# Side-chain replacements in a minibinder against a bacterial nucleotidyltransferase domain protein

The target is a bacterial polymerase beta nucleotidyltransferase domain-containing protein.

Target sequence: MERRASVPGDAARRAASRAAELLAADRRVRLVYVFGSAADPARSAVGDVDLAVLADPPLSLDELGRRQADLAEATGAPIDLVSLNDAPIVLAHEVVEGGRCLFARDDDIETEFVTRTRTRYWDFAPYRETQWRLAGERQAERSRGS

Starting binder sequence: MKVRFYLIIYDDGGRPLVFEFDKEIDSLKEIRKAYKEFVKEAADVIEEFKRKNPDEKFWVRIKMEFFESR

Structure prediction before any mutation:
Amino acid sequence: MERRASVPGDAARRAASRAAELLAADRRVRLVYVFGSAADPARSAVGDVDLAVLADPPLSLDELGRRQADLAEATGAPIDLVSLNDAPIVLAHEVVEGGRCLFARDDDIETEFVTRTRTRYWDFAPYRETQWRLAGERQAERSRGS
Amino acid sequence: MKVRFYLIIYDDGGRPLVFEFDKEIDSLKEIRKAYKEFVKEAADVIEEFKRKNPDEKFWVRIKMEFFESR
């Protein structure tokens, strides 16, 4: 019998802050956000800690996964780490609007990224293709239940 | 305890493909080893996707969940 482990909201927020510090030590990292349920202060428990990173040059998939595993070991929380460099616009918009910036290498980087993301999203929104991301997350959750 | 890795592939059609990989571990100290095993399996899946979809742009996301038995 398996039970999905959950992370208390305070522990998730501390894990996100610690993870951001570790990510910021890499000079390639320009921005770190927490998003999803771990960014919501009203949540008493979460299933994972969602983090997003902007880097120059971009982190490879292998580097993202290695960092994800290292961060999970260091914080004790399950870590989701995504790259903002090539994220689908719906995901990037979710990060900007529902997340919190935990690290920016300089003040202008966050503002520029937020502005660009909002502009891209408004150009995209007339197509109403946002449901593909939500469906994917629902499918992942439903597969967990199987 | 168990770690469940998710490999999520998003293509231009916006339809996600989700693959699950379960790894048994004794403690979080083993999560890096479990990740390395997952990567080998995930690489095969990604290569098969590329072979079947050689001109498709796609995005990959890795998620994990922890499961406890006691």

All structures and outcomes here are computed rather than measured, so real binding may differ.

1. The first variant, I62L+E68H, leaves predicted affinity about the same, and the starting design remains the current lead. On the binder's third strand, L62 keeps the packing against target L61 and the backbone hydrogen bond to target Q68, but no longer packs against Q68. In the following loop, binder H68 preserves the backbone pairing with target R3 and adds contact with target R3 and A5. Binder Y35 loses contact with target R66, so small gains and losses may cancel.

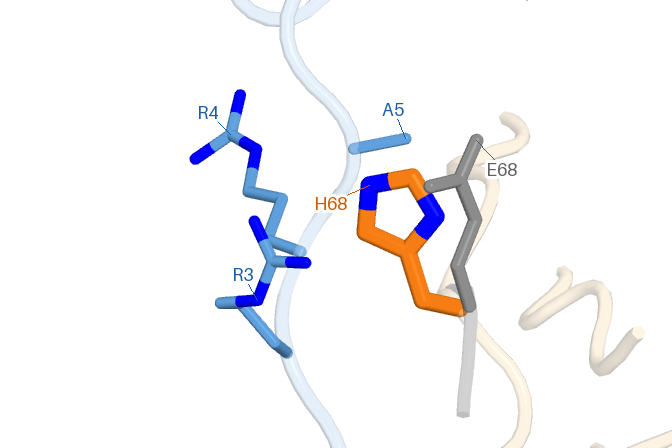
E68H beside target R3, R4 and A5, with the old side chain in gray, the new one in orange and target residues in blue. Each close-up shows one of several predicted models, with close polar atoms joined by dashes; some don't hold up in repeat predictions, and the text doesn't count them.

2. With V60R+E68F, predicted affinity decreases sharply. Binder R60, on the third strand, still rests against target L61, and binder F68 makes the same contacts that histidine did. The binder's helix even gains contacts with target D62 and E73, so the contacts do not explain the loss. A long, charged arginine may be a poor neighbor for a hydrophobic leucine, but neither replacement is isolated.

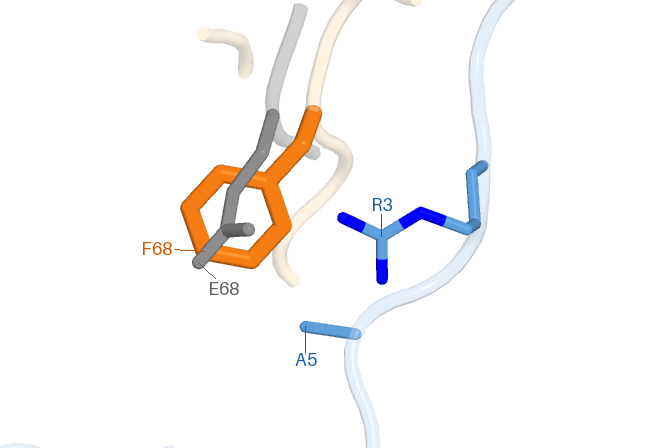
E68F with target R3 and A5.

3. M64Y alone causes a large decrease in predicted affinity. In the current lead, this third-strand methionine lies against target Q68, A72 and P78; with tyrosine, the binder cannot be placed reliably. Methionine is slender and flexible, and the site probably has no room for a rigid ring with a polar tip.

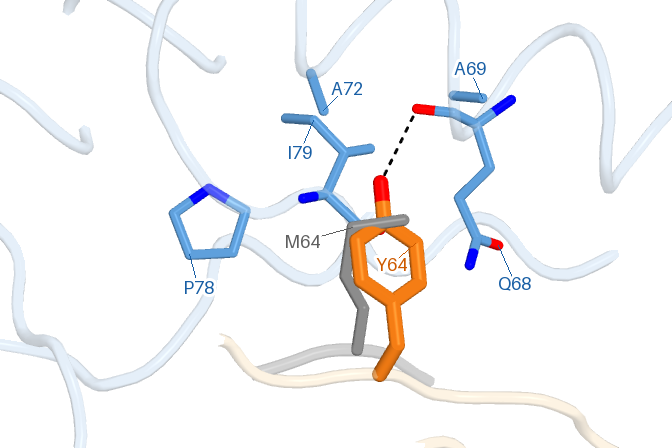
M64Y among target Q68, A69, A72, P78 and I79.

4. For L28E+Y35L, predicted affinity decreases steeply. Both positions lie on the binder's helix, where L28 meets target G76 and Y35 covers target G65, R66 and A69. No dependable bound arrangement emerges for the variant. Glycine and alanine leave shallow surfaces that suit broad or hydrophobic side chains, so the added charge, the missing ring or both could be responsible.

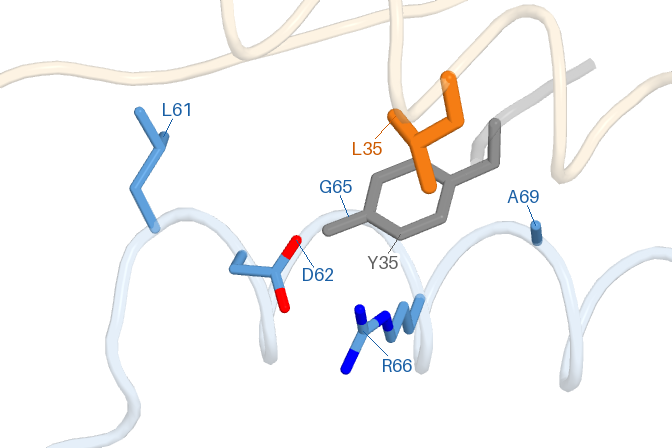
Y35L near target L61, D62, G65, R66 and A69.

5. F5W produces a large increase in predicted affinity and becomes the current lead. Binder F5, on the first strand, has no consistent target contact, and W5 only grazes target Q68. So little contact hardly accounts for the gain. The larger ring may fill space within the binder and steady the residues that face the target.

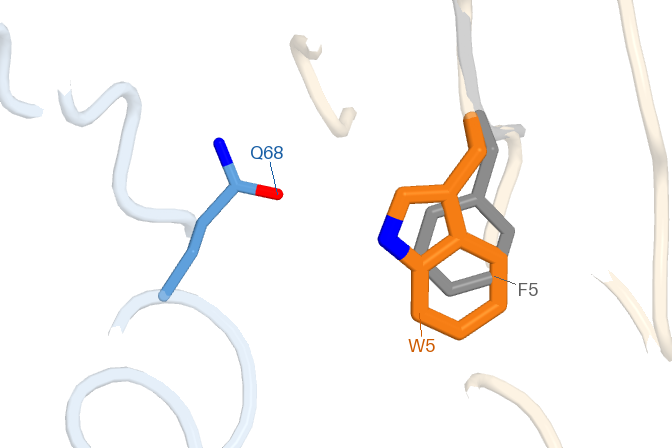
F5W with target Q68.

6. Adding F66L+E68V to the current lead decreases predicted affinity greatly. Binder F66, near the end of the third strand, pairs its backbone with target A5 and packs against target A77 and P78. Binder E68 here has a backbone hydrogen bond and a salt bridge to target R3, and touches target A5. The variant's placement is uncertain. Losing the ring or the charge could loosen this segment, and their effects cannot be separated.

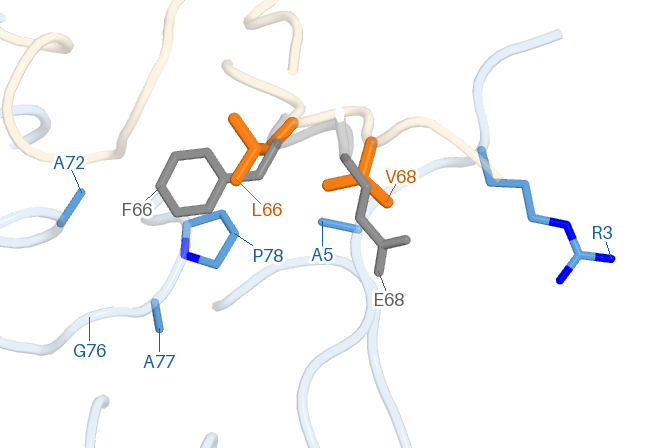
F66L+E68V with target R3, A5, A77 and P78.

7. E65P brings a steep decrease in predicted affinity. Binder E65, on the third strand, packs against target R4 and forms a salt bridge with it, whereas the proline variant yields no trustworthy complex. Proline lacks an amide hydrogen and restricts the backbone, so it plausibly distorts the strand that presents binder M64 and F66.

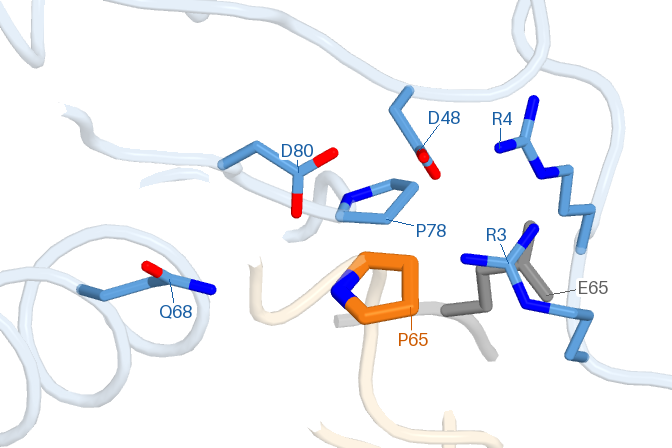
E65P near target R4, D48, P78 and D80.

8. Predicted affinity is essentially unchanged by L17S+M64L, and the pair is not kept. Binder position 17, on the second strand, has no lasting target contact in either form. Binder L64 keeps target Q68, loses target A72 and P78, and hydrogen-bonds through its backbone to target D80. Binder W5 gains a hydrogen bond to target Q68, while binder E65 approaches the similarly charged target D48. An aliphatic side chain seems to fit position 64 where tyrosine does not.

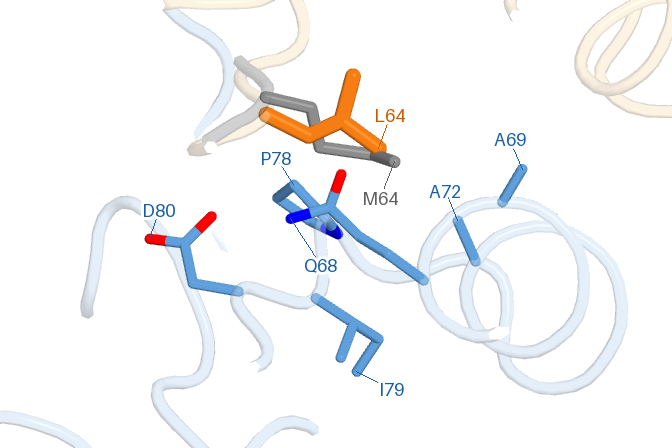
M64L among target Q68, A72, P78 and D80.

9. W59Y+M64L leaves predicted affinity level, so the current lead stands. Binder W59, on the third strand, spreads over target V82, D86, A87, P88 and L91 and hydrogen-bonds to D86. Tyrosine retains that packing except at V82, and bonds to the backbone of target S83 instead. Binder L64 behaves much as before, now also touching target P78. Either polar aromatic residue appears able to cover the patch at position 59.

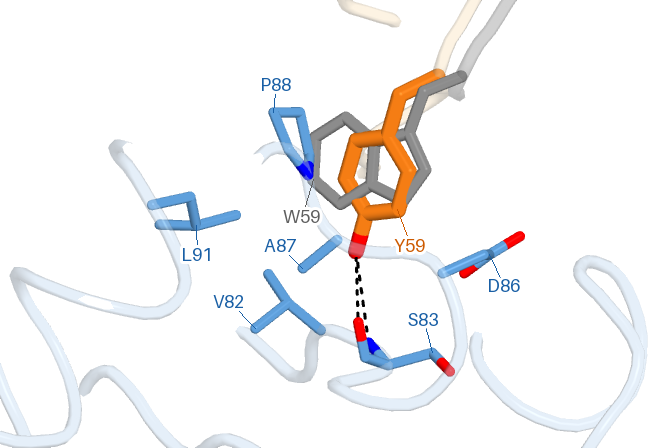
W59Y against target V82, S83, D86, A87, P88 and L91.

10. R15Q+L17D makes no appreciable difference to predicted affinity and is set aside. Neither original binder residue holds a steady contact with the target. Afterward, Q15 in the binder's loop just brushes target A135, and binder D17 remains unengaged. These positions probably tolerate changes in charge because they lie outside the main interface.

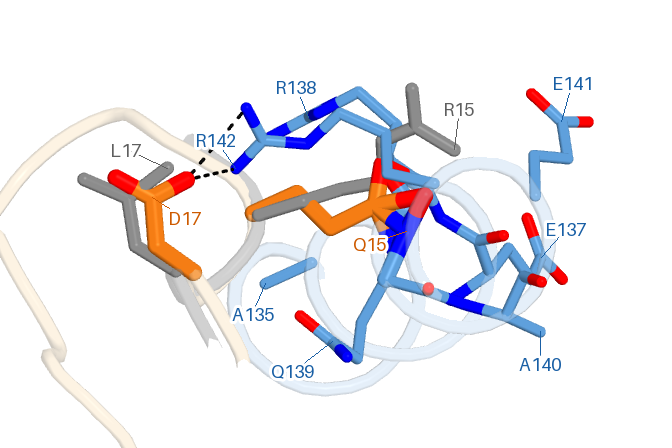
R15Q+L17D with target A135 and E137 through R142.

11. With Y35F, predicted affinity decreases. The ring on the binder's helix still covers target G65, R66 and A69, and binder I31 gains contact with target A72, so the packing offers no explanation. Because only a hydroxyl group is removed, the result suggests that this group has a useful polar role.

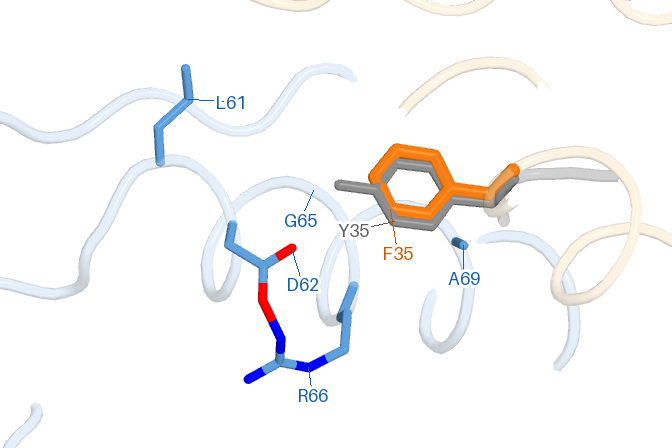
Y35F beside target L61, D62, G65, R66 and A69.

12. V60A+E65A increases predicted affinity, and both replacements join F5W in the current lead. Binder V60 packs against target L61, whereas A60 scarcely reaches it. Binder A65 gives up the salt bridge to target R4 and only skims target R4 and P78, while binder R32 gains packing against target D70. Smaller side chains may let the third strand settle better, or removing the glutamate may ease repulsion near target D48. Neither replacement can be credited alone.

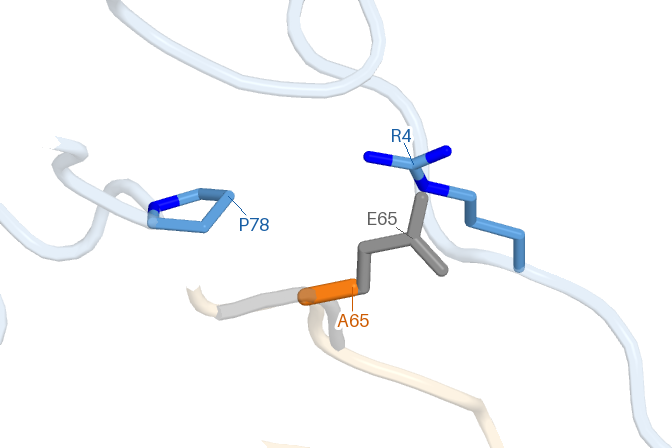
E65A with target R4 and P78.

13. Predicted affinity decreases with L7F+E20Y. On the binder's first strand, F7 turns a glancing contact with target L61 into fuller packing, and binder K2 gains packing against target E2. Binder position 20, on the second strand, has no regular target contact before or after. The added contacts leave the decrease unexplained; either bulky ring might strain the binder's own fold.

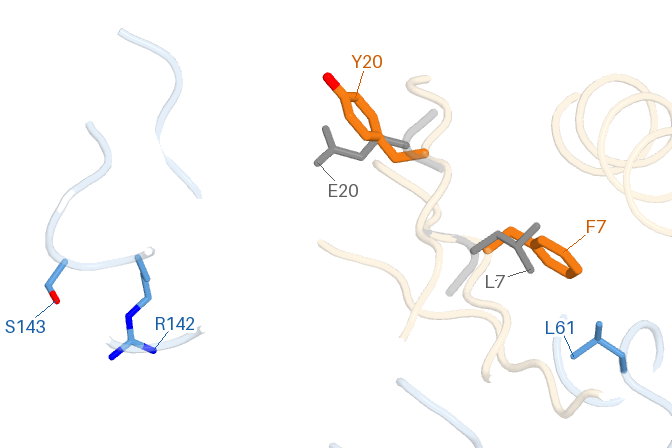
L7F+E20Y with target L61, R142 and S143.

14. R15K+F66A gives a large decrease in predicted affinity. Binder position 15 stays unengaged. Binder A66 keeps the backbone hydrogen bond to target A5 but loses the packing against target A77 and P78, and binder L28 loses target E73. The missing ring is the likelier cause, although this variant does not isolate it.

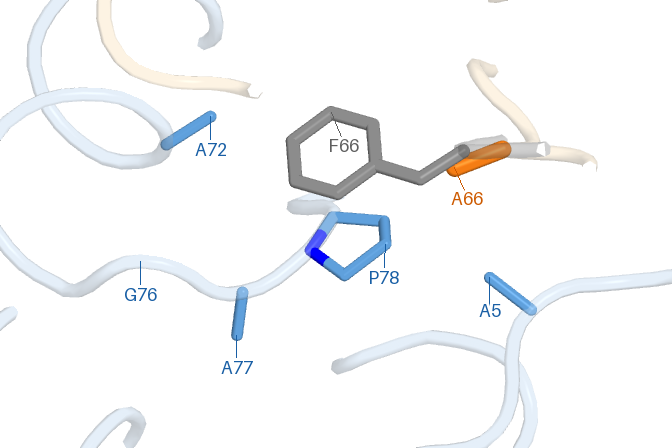
F66A near target A5, A72, G76, A77 and P78.

15. With F66N alone, predicted affinity decreases sharply. Binder N66 touches target A5 but loses the backbone bond to it, along with the packing against target A77 and P78. The binder shifts, gaining salt bridges to target D48 and D80 while its K2, L28 and M64 each lose a contact. A small polar amide apparently cannot replace the ring on this hydrophobic patch, even with new charge pairs elsewhere.

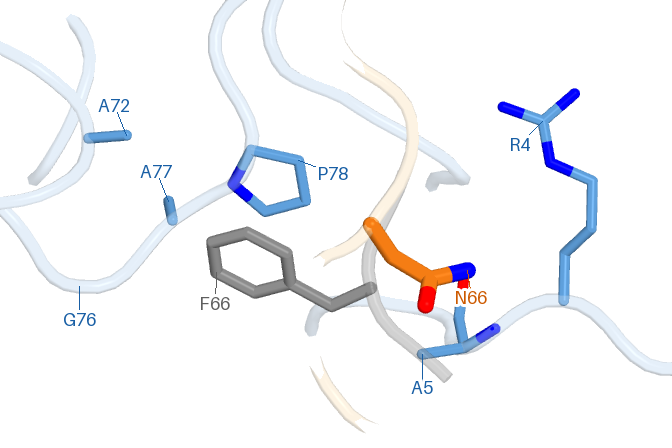
F66N near target R4, A5, A77 and P78.

16. V18I has little effect on predicted affinity and is not carried forward. Neither valine nor isoleucine at this position on the binder's second strand contacts the target consistently. Both are branched, hydrophobic and well suited to strands, which probably makes them interchangeable here.

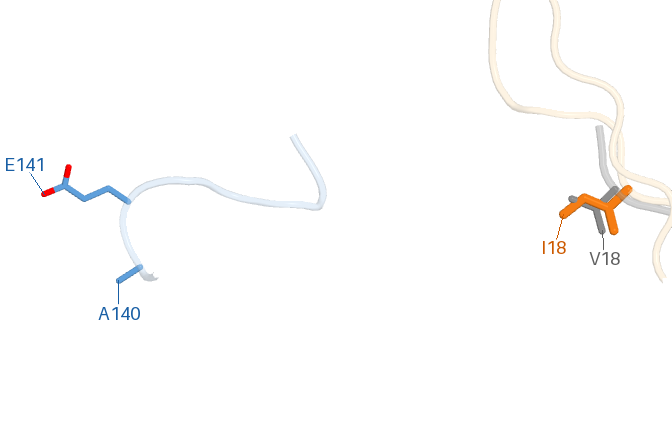
V18I with target A140 and E141.

17. Combining Y35F+W59Y decreases predicted affinity. In the current lead, binder Y35 hydrogen-bonds to both the side chain and the backbone of target D62; phenylalanine keeps the packing but cannot make these bonds. Binder Y59 again trades bonds to target D86 for one to target S83 and loses target V82, while binder I31 loses target A69. Since Y35F is unfavorable alone and W59Y is tolerated in another pairing, the lost hydroxyl is the more probable cause.

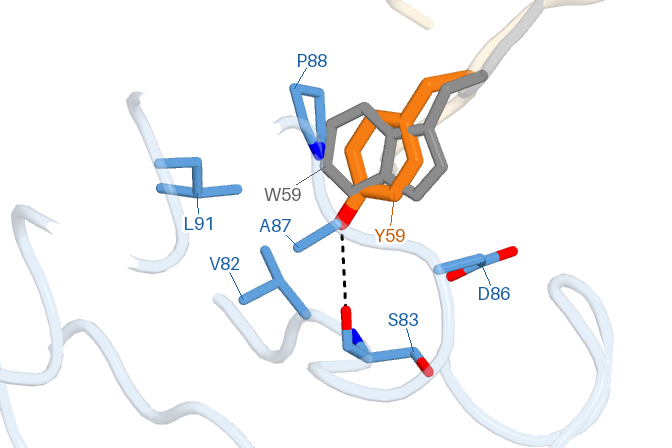
W59Y with target V82, S83, D86, A87, P88 and L91.

18. Predicted affinity holds steady with K2R+I62L, and the current lead is retained. On the binder's first strand, R2 preserves the salt bridge to target E2 and adds packing against it. Binder L62 matches isoleucine's contacts with target L61 and Q68, and binder K63 gains a salt bridge to target D50. Both replacements conserve their side-chain chemistry, which may be all these sites require.

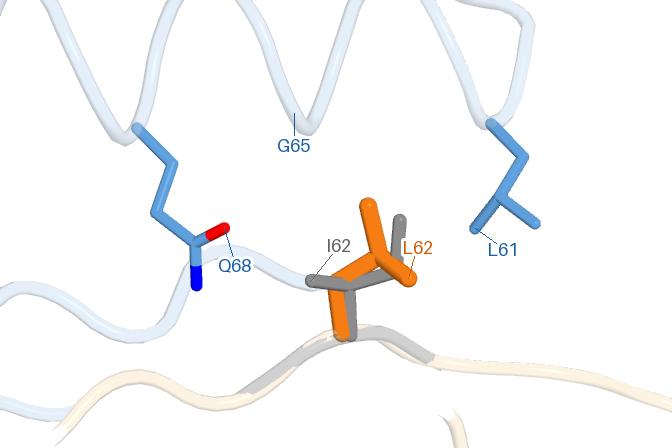
I62L beside target L61, G65 and Q68.

19. P16N leaves predicted affinity about where it is and is not adopted. The proline in the binder's loop has no persistent target contact, and asparagine only just reaches target Q139. Binder K63 gains a salt bridge to target D48, but such pairs may add little when water competes for the charges.

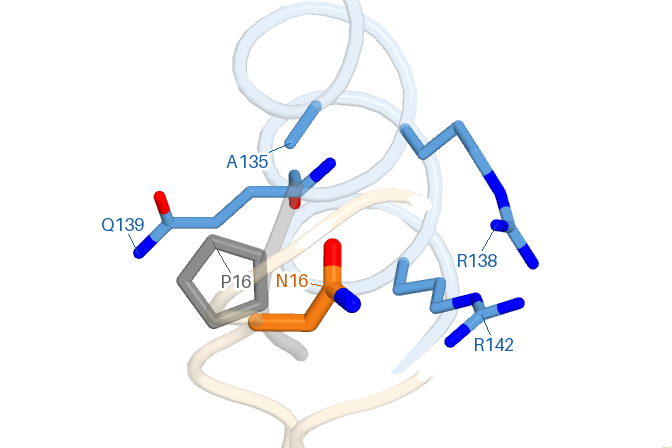
P16N with target A135, R138, Q139 and R142.

The best design overall is F5W+V60A+E65A, with a large increase in predicted affinity over the start and a confidently modelled interface.

Final binder sequence: MKVRWYLIIYDDGGRPLVFEFDKEIDSLKEIRKAYKEFVKEAADVIEEFKRKNPDEKFWARIKMAFFESR

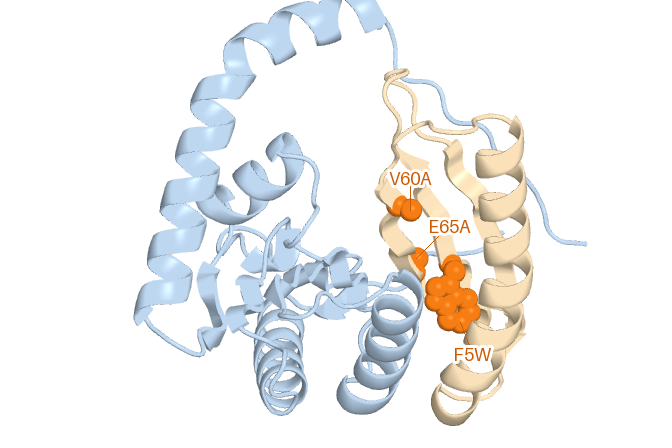
The final complex, with the target in pale blue, the binder in pale orange and the side chains of F5W+V60A+E65A as orange spheres.

Against this target, the predictions favor an interface carried by the binder's third strand and helix. On the strand, they favor phenylalanine at 66 over target A77 and P78, methionine or leucine at 64 beside target Q68, isoleucine or leucine at 62 against target L61, and tryptophan or tyrosine at 59 around target P88. Backbone bonds from binder positions 66 and 68 to target A5 and R3 secure the end of this segment. On the helix, tyrosine is preferred at 35, with its ring over target G65, R66 and A69 and its hydroxyl near target D62. Binder K2, R4, R32, R61 and K63 pair with acidic target residues, though the need for each charge is untested.

The predictions also favor tryptophan at binder position 5 and alanines at 60 and 65 taken together, even though these hardly touch the target. They argue against a small or polar residue at 66, tyrosine at 64, proline at 65 and removal of the hydroxyl at 35. Extra contacts at the edge of the interface bring no clear predicted gain.